# Nanobody mutations at a cyanophycin synthase-like domain

This site asks a binder to cover exposed hydrocarbon while also satisfying backbone polar groups and side chains of opposite charge. It belongs to a cyanophycin synthase-like N-terminal domain-containing protein from Slackia heliotrinireducens. All structures and changes in binding are computed predictions, unconfirmed by experiment.

Target: MVEVSPDHAVIVVEGYIVRPERIIANVRVTHARFAITTPQLLEEVLKRYPRLMQHACINDVGPTFAAVADHTSLPHLLEHMVIEDQVAHHAEVGIPDELAEQGVTSGKFLGATRWTDRDALTARVEVSYLDDRAALRAFRDAIRCLNCILLA

Starting nanobody: QVQLQESGGGLEQAGDSLRLSCAASGLTLGRYVMGWFRQAPGKEREFVAYISSSGSNTYYTNSVKGRFTISRDNAKNTVYLQMNSLKPEDTAVYYCARLGAEDHSNSDWGYDYWGQGTQVTVSS

Computed backbone of the complex, before any changes:
């Protein structure tokens, strides 16, 4: 696996804001040629995130992420990777005690992504979370995955 | 002023029909996915239907399939929800919303403009 330095990254987090109901990641794609996903990128990502194609997603083509996954924005793919990591994590380790005591029994996660500046290639990725440390780890792991694939 | 405005709500009896309209001023709907949501008292807002920017693709929550039809008239900058065979469980405030351009979301978080809502009440 190729080690990726910040100066050579394809996607960079410029900051996180942690709110009670969501984490907001402000990200930048470093070159226009990486701004939109390809079937080749998706094939590699699915090796680590195979259930992405089962995600619901409201978009102009259909009600699933699968409908756009190979031609959507790179930050949008990041959103779904972070959601899937959280789903997998909480399926393994369960729901935080406070939420379990309140009757929460499923790890349903919400998300939204939008370009904030099309010329600068900056985007806002928002996801819900049950455990903020797990969610931030999910962001880090997904970004590392994307940078490793796209710089290889 | 930029806003979405729903209209056409009212009190109906079960089995009746009602047509909601969502008109925009100060913003364009024609290149955007548009959705209808509803919120019953004491419940979370839930997705009802959405329509693609061209109008060629529609999607409905299971409880309204076959009874509700979403449509749009991009020349009039308006979206509609035709509600047939109304049931008491359709009682809610109905909201129209515009999905943001370049925004792909699995939730109502992706909608950048919301109307104030119109009340639909269905008695048995």
């Amino acid at each position: 696996m190729v080690e990726v330095s910040p100066d050579h990254a394809v996607i960079v987090v410029e900051g996180y804001i942690v709110r009670p109901e969501r984490i907001i990641a402000n990200v930048r794609v470093t070159h226009a040629r990486f701004a939109i996903t390809t079937p080749q990128l998706l094939e590699e990502v699915l090796k680590r995130y195979p259930r992405l194609m089962q995600h619901a997603c409201i978009n102009d083509v259909g009600p699933t992420f699968a409908a756009v996954a190979d031609h959507t924005s790179l930050p949008h793919l990041l959103e779904h990777m972070v959601i899937e990591d959280q789903v997998a994590h909480h399926a393994e380790v369960g729901i935080p005690d406070e939420l379990a005591e309140q009757g929460v029994t499923s790890g349903k996660f919400l998300g939204a992504t939008r370009w904030t500046d099309r010329d600068a290639l900056t985007a806002r990725v928002e996801v819900s979370y049950l455990d903020d440390r797990a969610a931030l780890r999910a962001f880090r792991d997904a970004i590392r995955c994307l940078n490793c694939i796209l710089l290889a | 002023q930029v806003q979405l405005q729903e209209s056409g709500g009212g009190l109906e009896q079960a089995g009746d029909s009602l047509r909601l309209s969502c008109a925009a001023s100060g913003l364009t709907l024609g290149r955007y996915v548009m959705g209808w949501f509803r919120q019953a008292p004491g419940k979370e807002r839930e997705f009802v239907a959405y329509i693609s920017s061209s109008g060629s693709n529609t999607y409905y929550t299971n409880s309204v399939k076959g009874r509700f039809t979403i449509s749009r008239d991009n020349a009039k900058n308006t979206v509609y929800l035709q509600m047939n065979s109304l049931k008491p469980e359709d009682t809610a405030v109905y909201y129209c919303a515009r999905l943001g351009a370049e925004d792909h979301s699995n939730s109502d978080w992706g909608y950048d403009y919301w109307g104030q809502g119109t009340q639909v009440t269905v008695s048995s």

Numbering is sequential along each chain and follows no antibody scheme. Initially, the nanobody's CDR1 and CDR2 meet the target loop from Ile58 to Pro63. CDR3 also reaches Ile58, along with helical His76 and the strand from Gly111 to Arg114. Each candidate adds nanobody mutations to the best design so far and is compared with it.

## 1. G110W

G110W in CDR3 gives a much poorer predicted binder and is dropped. The glycine grazes target Ala112 and Arg114. An indole may not fit there, but the mutant cannot be placed reliably, so its contacts are unknown.

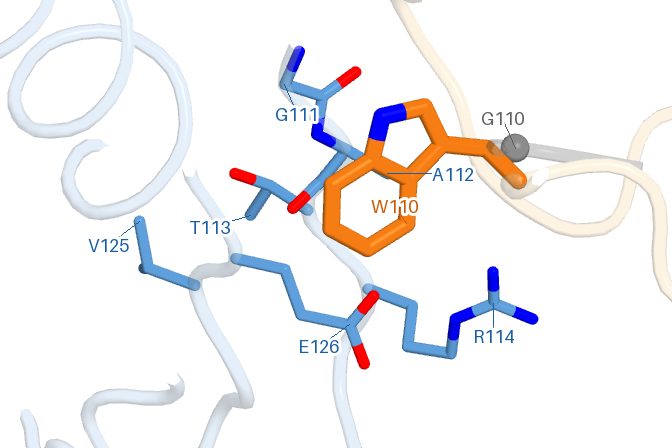
G110W overlaid on the earlier pose, with the old residue gray, the new one orange and target residues, including Ala112 and Arg114, blue. These views use one predicted model apiece and draw its polar contacts as dashes; some don't hold up in repeat predictions, and the text doesn't count them.

## 2. L99N and H104K

With L99N and H104K in CDR3, the candidate is a poorer predicted binder and is set aside. Asn99 loses leucine's contact with target Ile58. Lys104 moves to target Ile58 and Asn59, abandoning histidine's contact with His76 and its backbone hydrogen bond to Thr113. Either loss could matter.

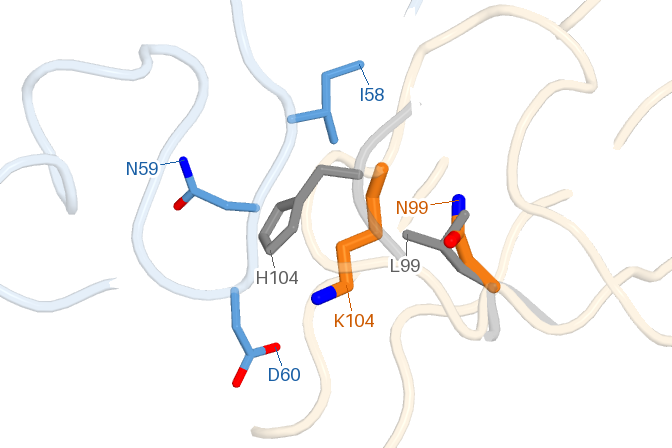
L99N and H104K near target Ile58, Asn59 and Asp60, with the old binder overlaid on the new pose.

## 3. S105G

S105G in CDR3 yields a comparable predicted binder, and serine stays. Glycine keeps the backbone hydrogen bond to target Ile58 but loses the bond to Gly111 and the contact with Ala112, suggesting that the main chain does most of the work here.

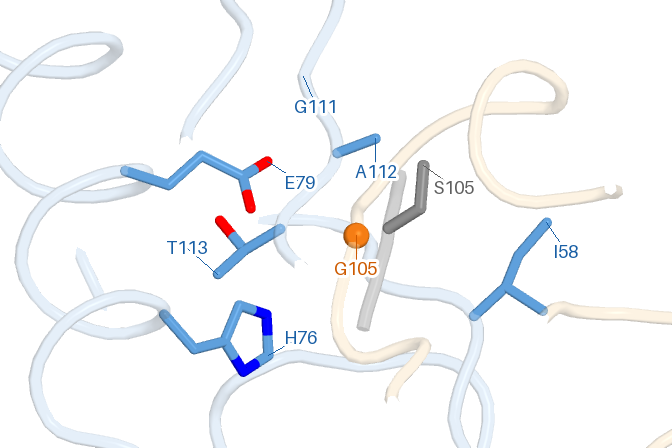
S105G beside target Ile58, Gly111 and Ala112.

## 4. S52K and D103E

Combining S52K in CDR2 with D103E in CDR3 makes a far poorer predicted binder, so neither is kept. Binder Ser52 lies against target Asp60, and binder Asp103 forms a salt bridge with Arg114. The new residues carry suitable charges and may simply be too long, but no dependable model shows their contacts.

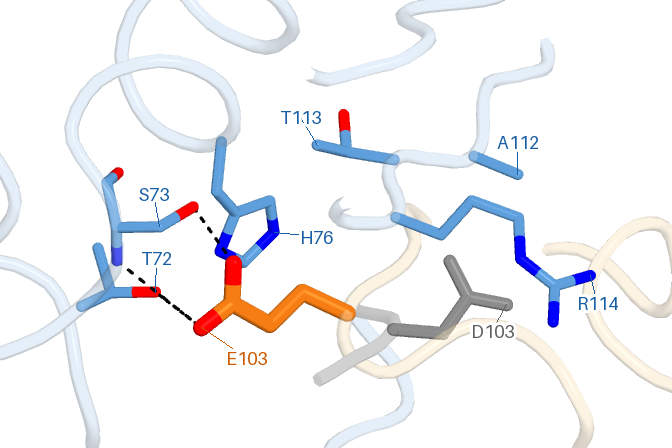
D103E near target His76, Thr113 and Arg114.

## 5. S52N and D112E

S52N with D112E in CDR3 leaves predicted binding about level, and the pair is not adopted. Asn52 adds a hydrogen bond to the target Asp60 backbone, while Glu112 turns a faint contact with target Arg114 into a salt bridge. The cost of stripping water from these groups may offset the new bonds.

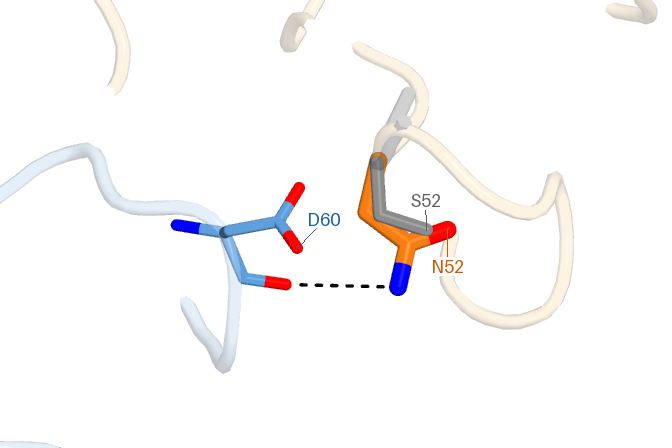
S52N beside target Asp60.

## 6. L99M

The L99M candidate is a better predicted binder and becomes the best design so far. Like leucine, methionine rests against target Ile58. Elsewhere, binder Ala101 gains contact with Asp60 and binder Asp112 pairs with Arg114. A more flexible hydrophobic chain may let CDR3 settle while keeping Ile58 covered.

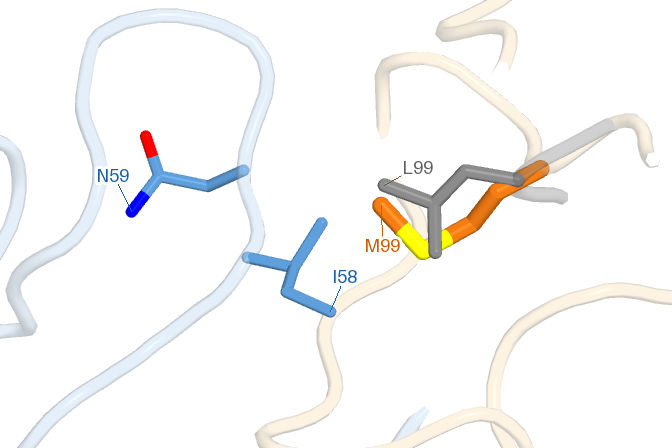
L99M beside target Ile58 and Asn59.

## 7. Y50S and E102S

Y50S in CDR2 and E102S in CDR3 produce a much poorer predicted binder and are discarded. Tyr50 covers target Ile58 and hydrogen-bonds to the Gly62 backbone, whereas serine only brushes Ile58. At binder position 102, a salt bridge to target Arg118 becomes a hydrogen bond. Both shortened side chains may contribute.

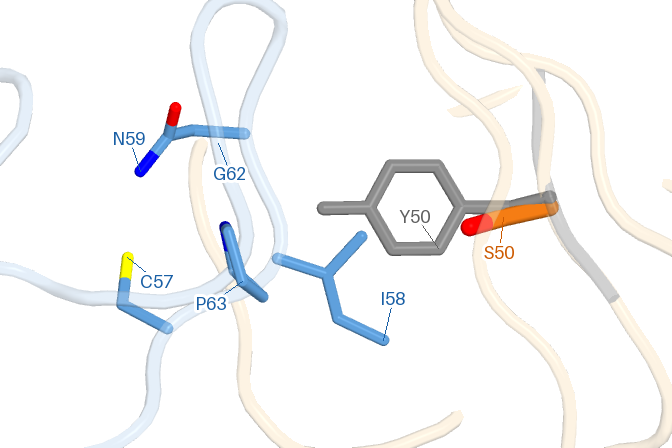
Y50S near target Ile58, Gly62 and Pro63.

## 8. Y50F and G110E

The candidate carrying Y50F and G110E is a far poorer predicted binder and goes no further. Phe50 lies along target Ile58, Gly62 and Pro63 but has no hydroxyl to bond with Gly62. Glu110 forms a salt bridge with target Arg114 while binder Asp112 loses its own. The missing hydroxyl and the replaced glycine cannot be separated as causes.

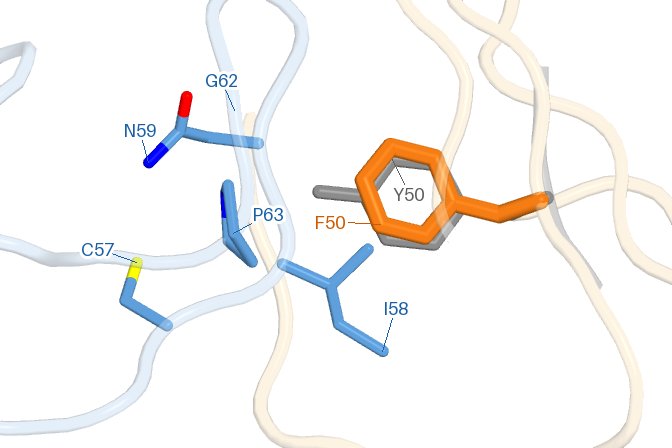
Y50F alongside target Ile58, Gly62 and Pro63.

## 9. V33I and H104F

V33I in CDR1 and H104F together make a better predicted binder, and both are carried forward. Ile33 extends valine's contact with target Asp60 to Ile58 and Asn59. Phe104 gives up a hydrogen bond to target Thr72, keeps the His76 contact and Thr113 backbone bond, and reaches Asn59. Broader nonpolar coverage from either residue may outweigh the losses, which include binder Asp112's salt bridge.

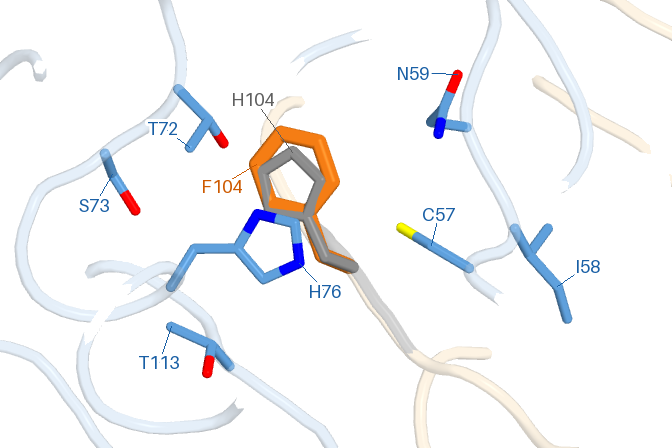
H104F among target Asn59, Thr72, His76 and Thr113.

## 10. Y50D

Y50D alone gives a much poorer predicted binder, so tyrosine remains. Aspartate still touches target Ile58 but loses the Gly62 hydrogen bond, and binder Asp103 and Trp109 lose their bonds to Arg114. A short, charged side chain seems ill suited to covering hydrocarbon while reaching the backbone beyond.

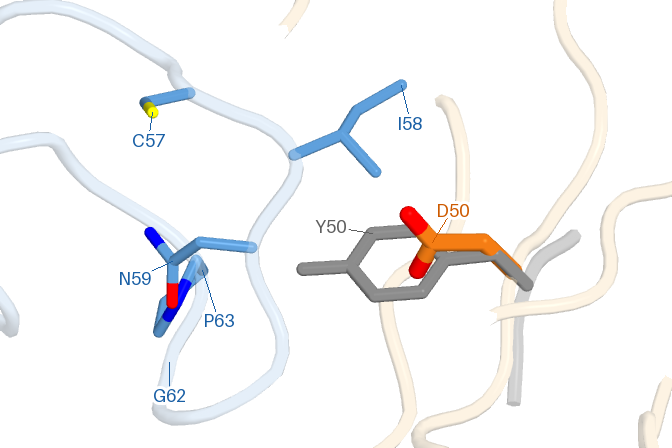
Y50D near target Ile58 and Gly62.

## 11. N57E and N106K

Introducing N57E in CDR2 and N106K in CDR3 yields a far poorer predicted binder, and neither is retained. Position 57 remains marginal, near target Val61. Asn106 hydrogen-bonds to the target backbone at Phe109 and Gly111, whereas lysine instead lies against Ile58, which binder Met99 no longer touches. This rearrangement is a plausible cause, though Glu57 may contribute.

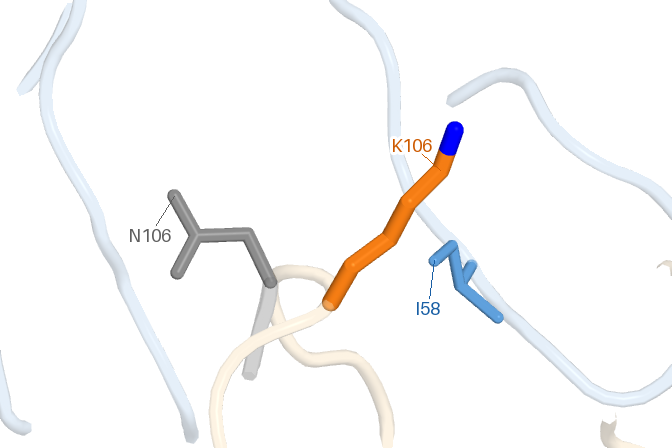
N106K near target Ile58, with the old binder overlaid on the new pose.

## 12. Y50T and E102Y

Y50T with E102Y is a poorer predicted binder and is dropped. Thr50 loses tyrosine's hold on target Ile58 and Gly62. Tyr102 exchanges the salt bridge to target Arg118 for contacts from Ala112 to Arg114 and a hydrogen bond to Glu126, while binder Asp103 switches from Arg114 to Arg118. The new contacts apparently do not make up for those lost.

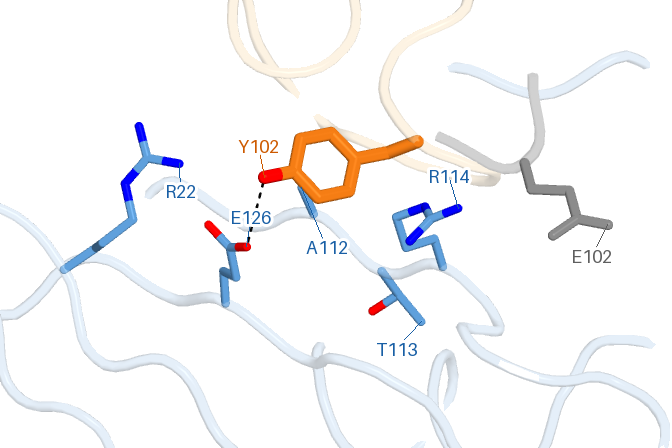
E102Y near target Arg114 and Glu126, with the old binder overlaid on the new pose.

## 13. S53N and N106G

S53N in CDR2 plus N106G makes a much poorer predicted binder, and both are set aside. Asn53 keeps the backbone bond to target Asp60 but loses the one made by serine's hydroxyl. Gly106 loses the bonds to target Phe109 and Gly111, and binder Phe104 loses its bond to Thr113. Glycine may loosen CDR3, although its effect is not isolated.

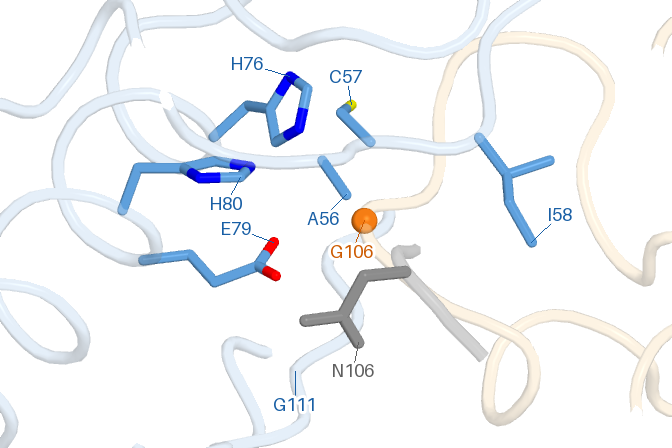
N106G near target Ile58, His76, Glu79 and Gly111.

## 14. F104M

With F104M, the nanobody is a poorer predicted binder, so phenylalanine stays. Methionine touches target Ile58 in place of Asn59 and His76, and the Thr113 backbone bond disappears. Lysine behaved similarly, which suggests that a flat ring holds this position better than a flexible chain.

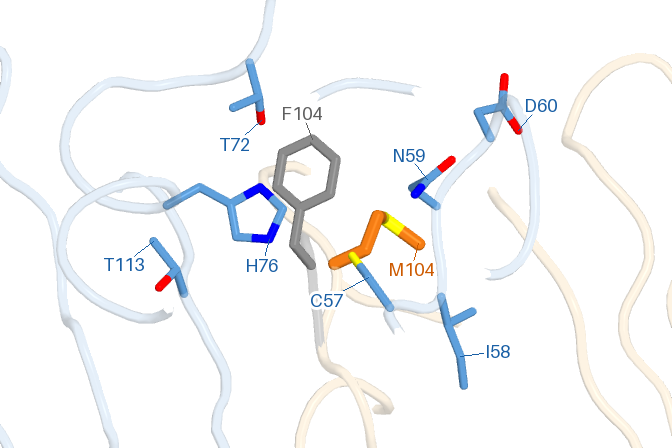
F104M among target Ile58, Asn59, His76 and Thr113.

## 15. Y111F

Y111F in CDR3 gives a better predicted binder and is adopted. Either ring sits against target Ile58, and binder Asn106 now also touches Ala56. Removing the hydroxyl may suit the nonpolar neighbour, but the contacts change too little to establish a reason.

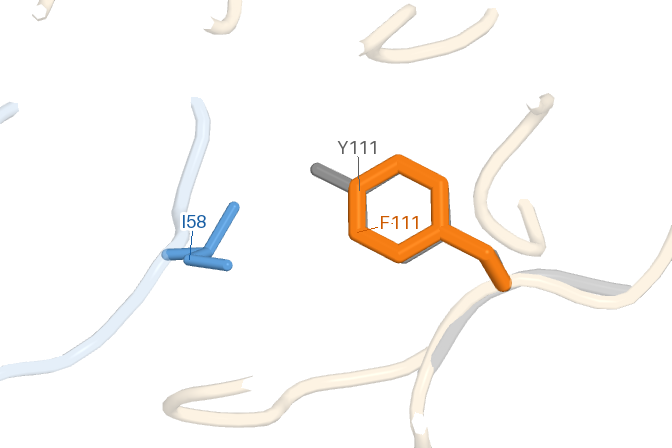
Y111F beside target Ile58.

## 16. N57I and G100Y

N57I with G100Y in CDR3 is a better predicted binder and becomes the best design so far. Ile57 settles against target Val61, which asparagine only skims, while position 100 has no persistent target contact before or after. Binder Tyr50 gains contact with Pro63 and a hydrogen bond to the Asn59 backbone, though binder Tyr59 loses its bond to Val61. The hydrophobic match at 57 may explain the gain, but Tyr100 could act indirectly.

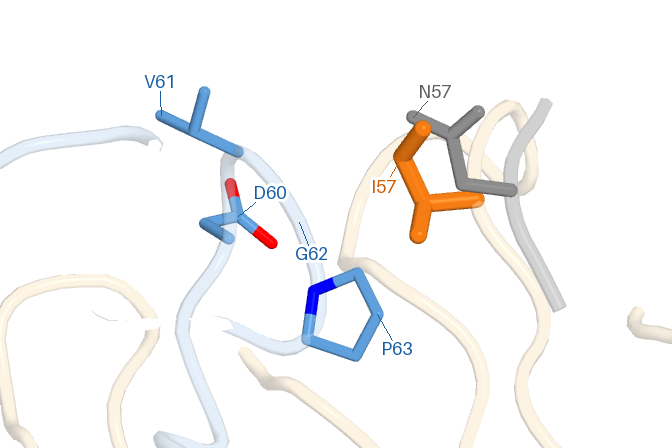
N57I beside target Asp60, Val61 and Pro63.

## 17. Y50S and Y59F

Y50S and Y59F in CDR2 yield a far poorer predicted binder and are not kept. Phe59 preserves tyrosine's contact with target Pro63. Ser50, however, loses the contacts with target Ile58 and Pro63 and the bonds to Asn59 and Gly62, making it the likelier cause.

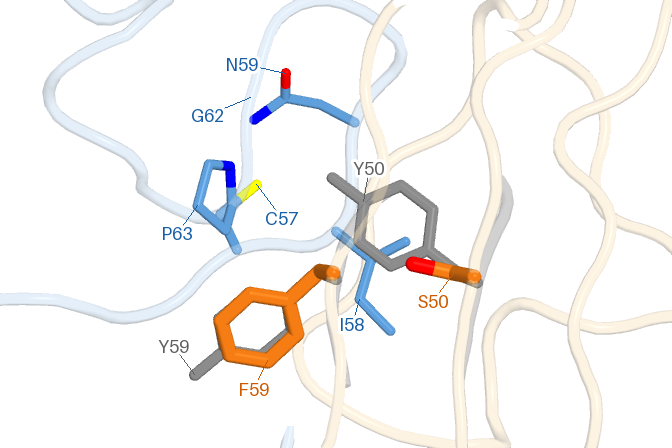
Y50S and Y59F near target Ile58, Asn59, Gly62 and Pro63.

## The resulting design and the site's preferences

The best design overall is candidate 16, a far better predicted binder than the start, with a confidently modelled interface. It carries V33I, N57I, L99M, G100Y, H104F and Y111F.

Final nanobody: QVQLQESGGGLEQAGDSLRLSCAASGLTLGRYIMGWFRQAPGKEREFVAYISSSGSITYYTNSVKGRFTISRDNAKNTVYLQMNSLKPEDTAVYYCARMYAEDFSNSDWGFDYWGQGTQVTVSS

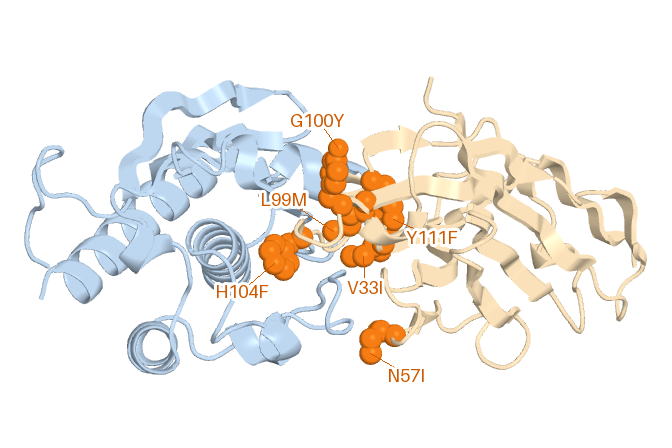
The whole final complex, with the target pale blue, the binder pale orange and the side chains that differ from the start as orange spheres.

The predictions favor nonpolar side chains around the target's Ile58 loop. Binder Met99 and Phe111 each help as single mutations, while Ile33 and Ile57 are supported only within pairs. Position 50 appears to need tyrosine, whose ring covers Ile58 and Pro63 while its hydroxyl bonds to the backbone. Every candidate lacking it fares worse, though only Y50D is tested alone.

In CDR3, the models favor an aromatic ring at 104 against target His76 and asparagine at 106 to bond with the Phe109 and Gly111 backbone. They also retain binder Ser53, whose hydroxyl bonds to Asp60, and the untested Trp109, spread across target Leu110, Glu126 and their neighbours.

The predictions discourage short polar residues at binder position 50, flexible chains at 104 and, less certainly, replacing Gly110 or Asn106. An added salt bridge alone is no sign of stronger predicted binding, which here tends to follow nonpolar coverage that leaves the main bonds to the target backbone intact.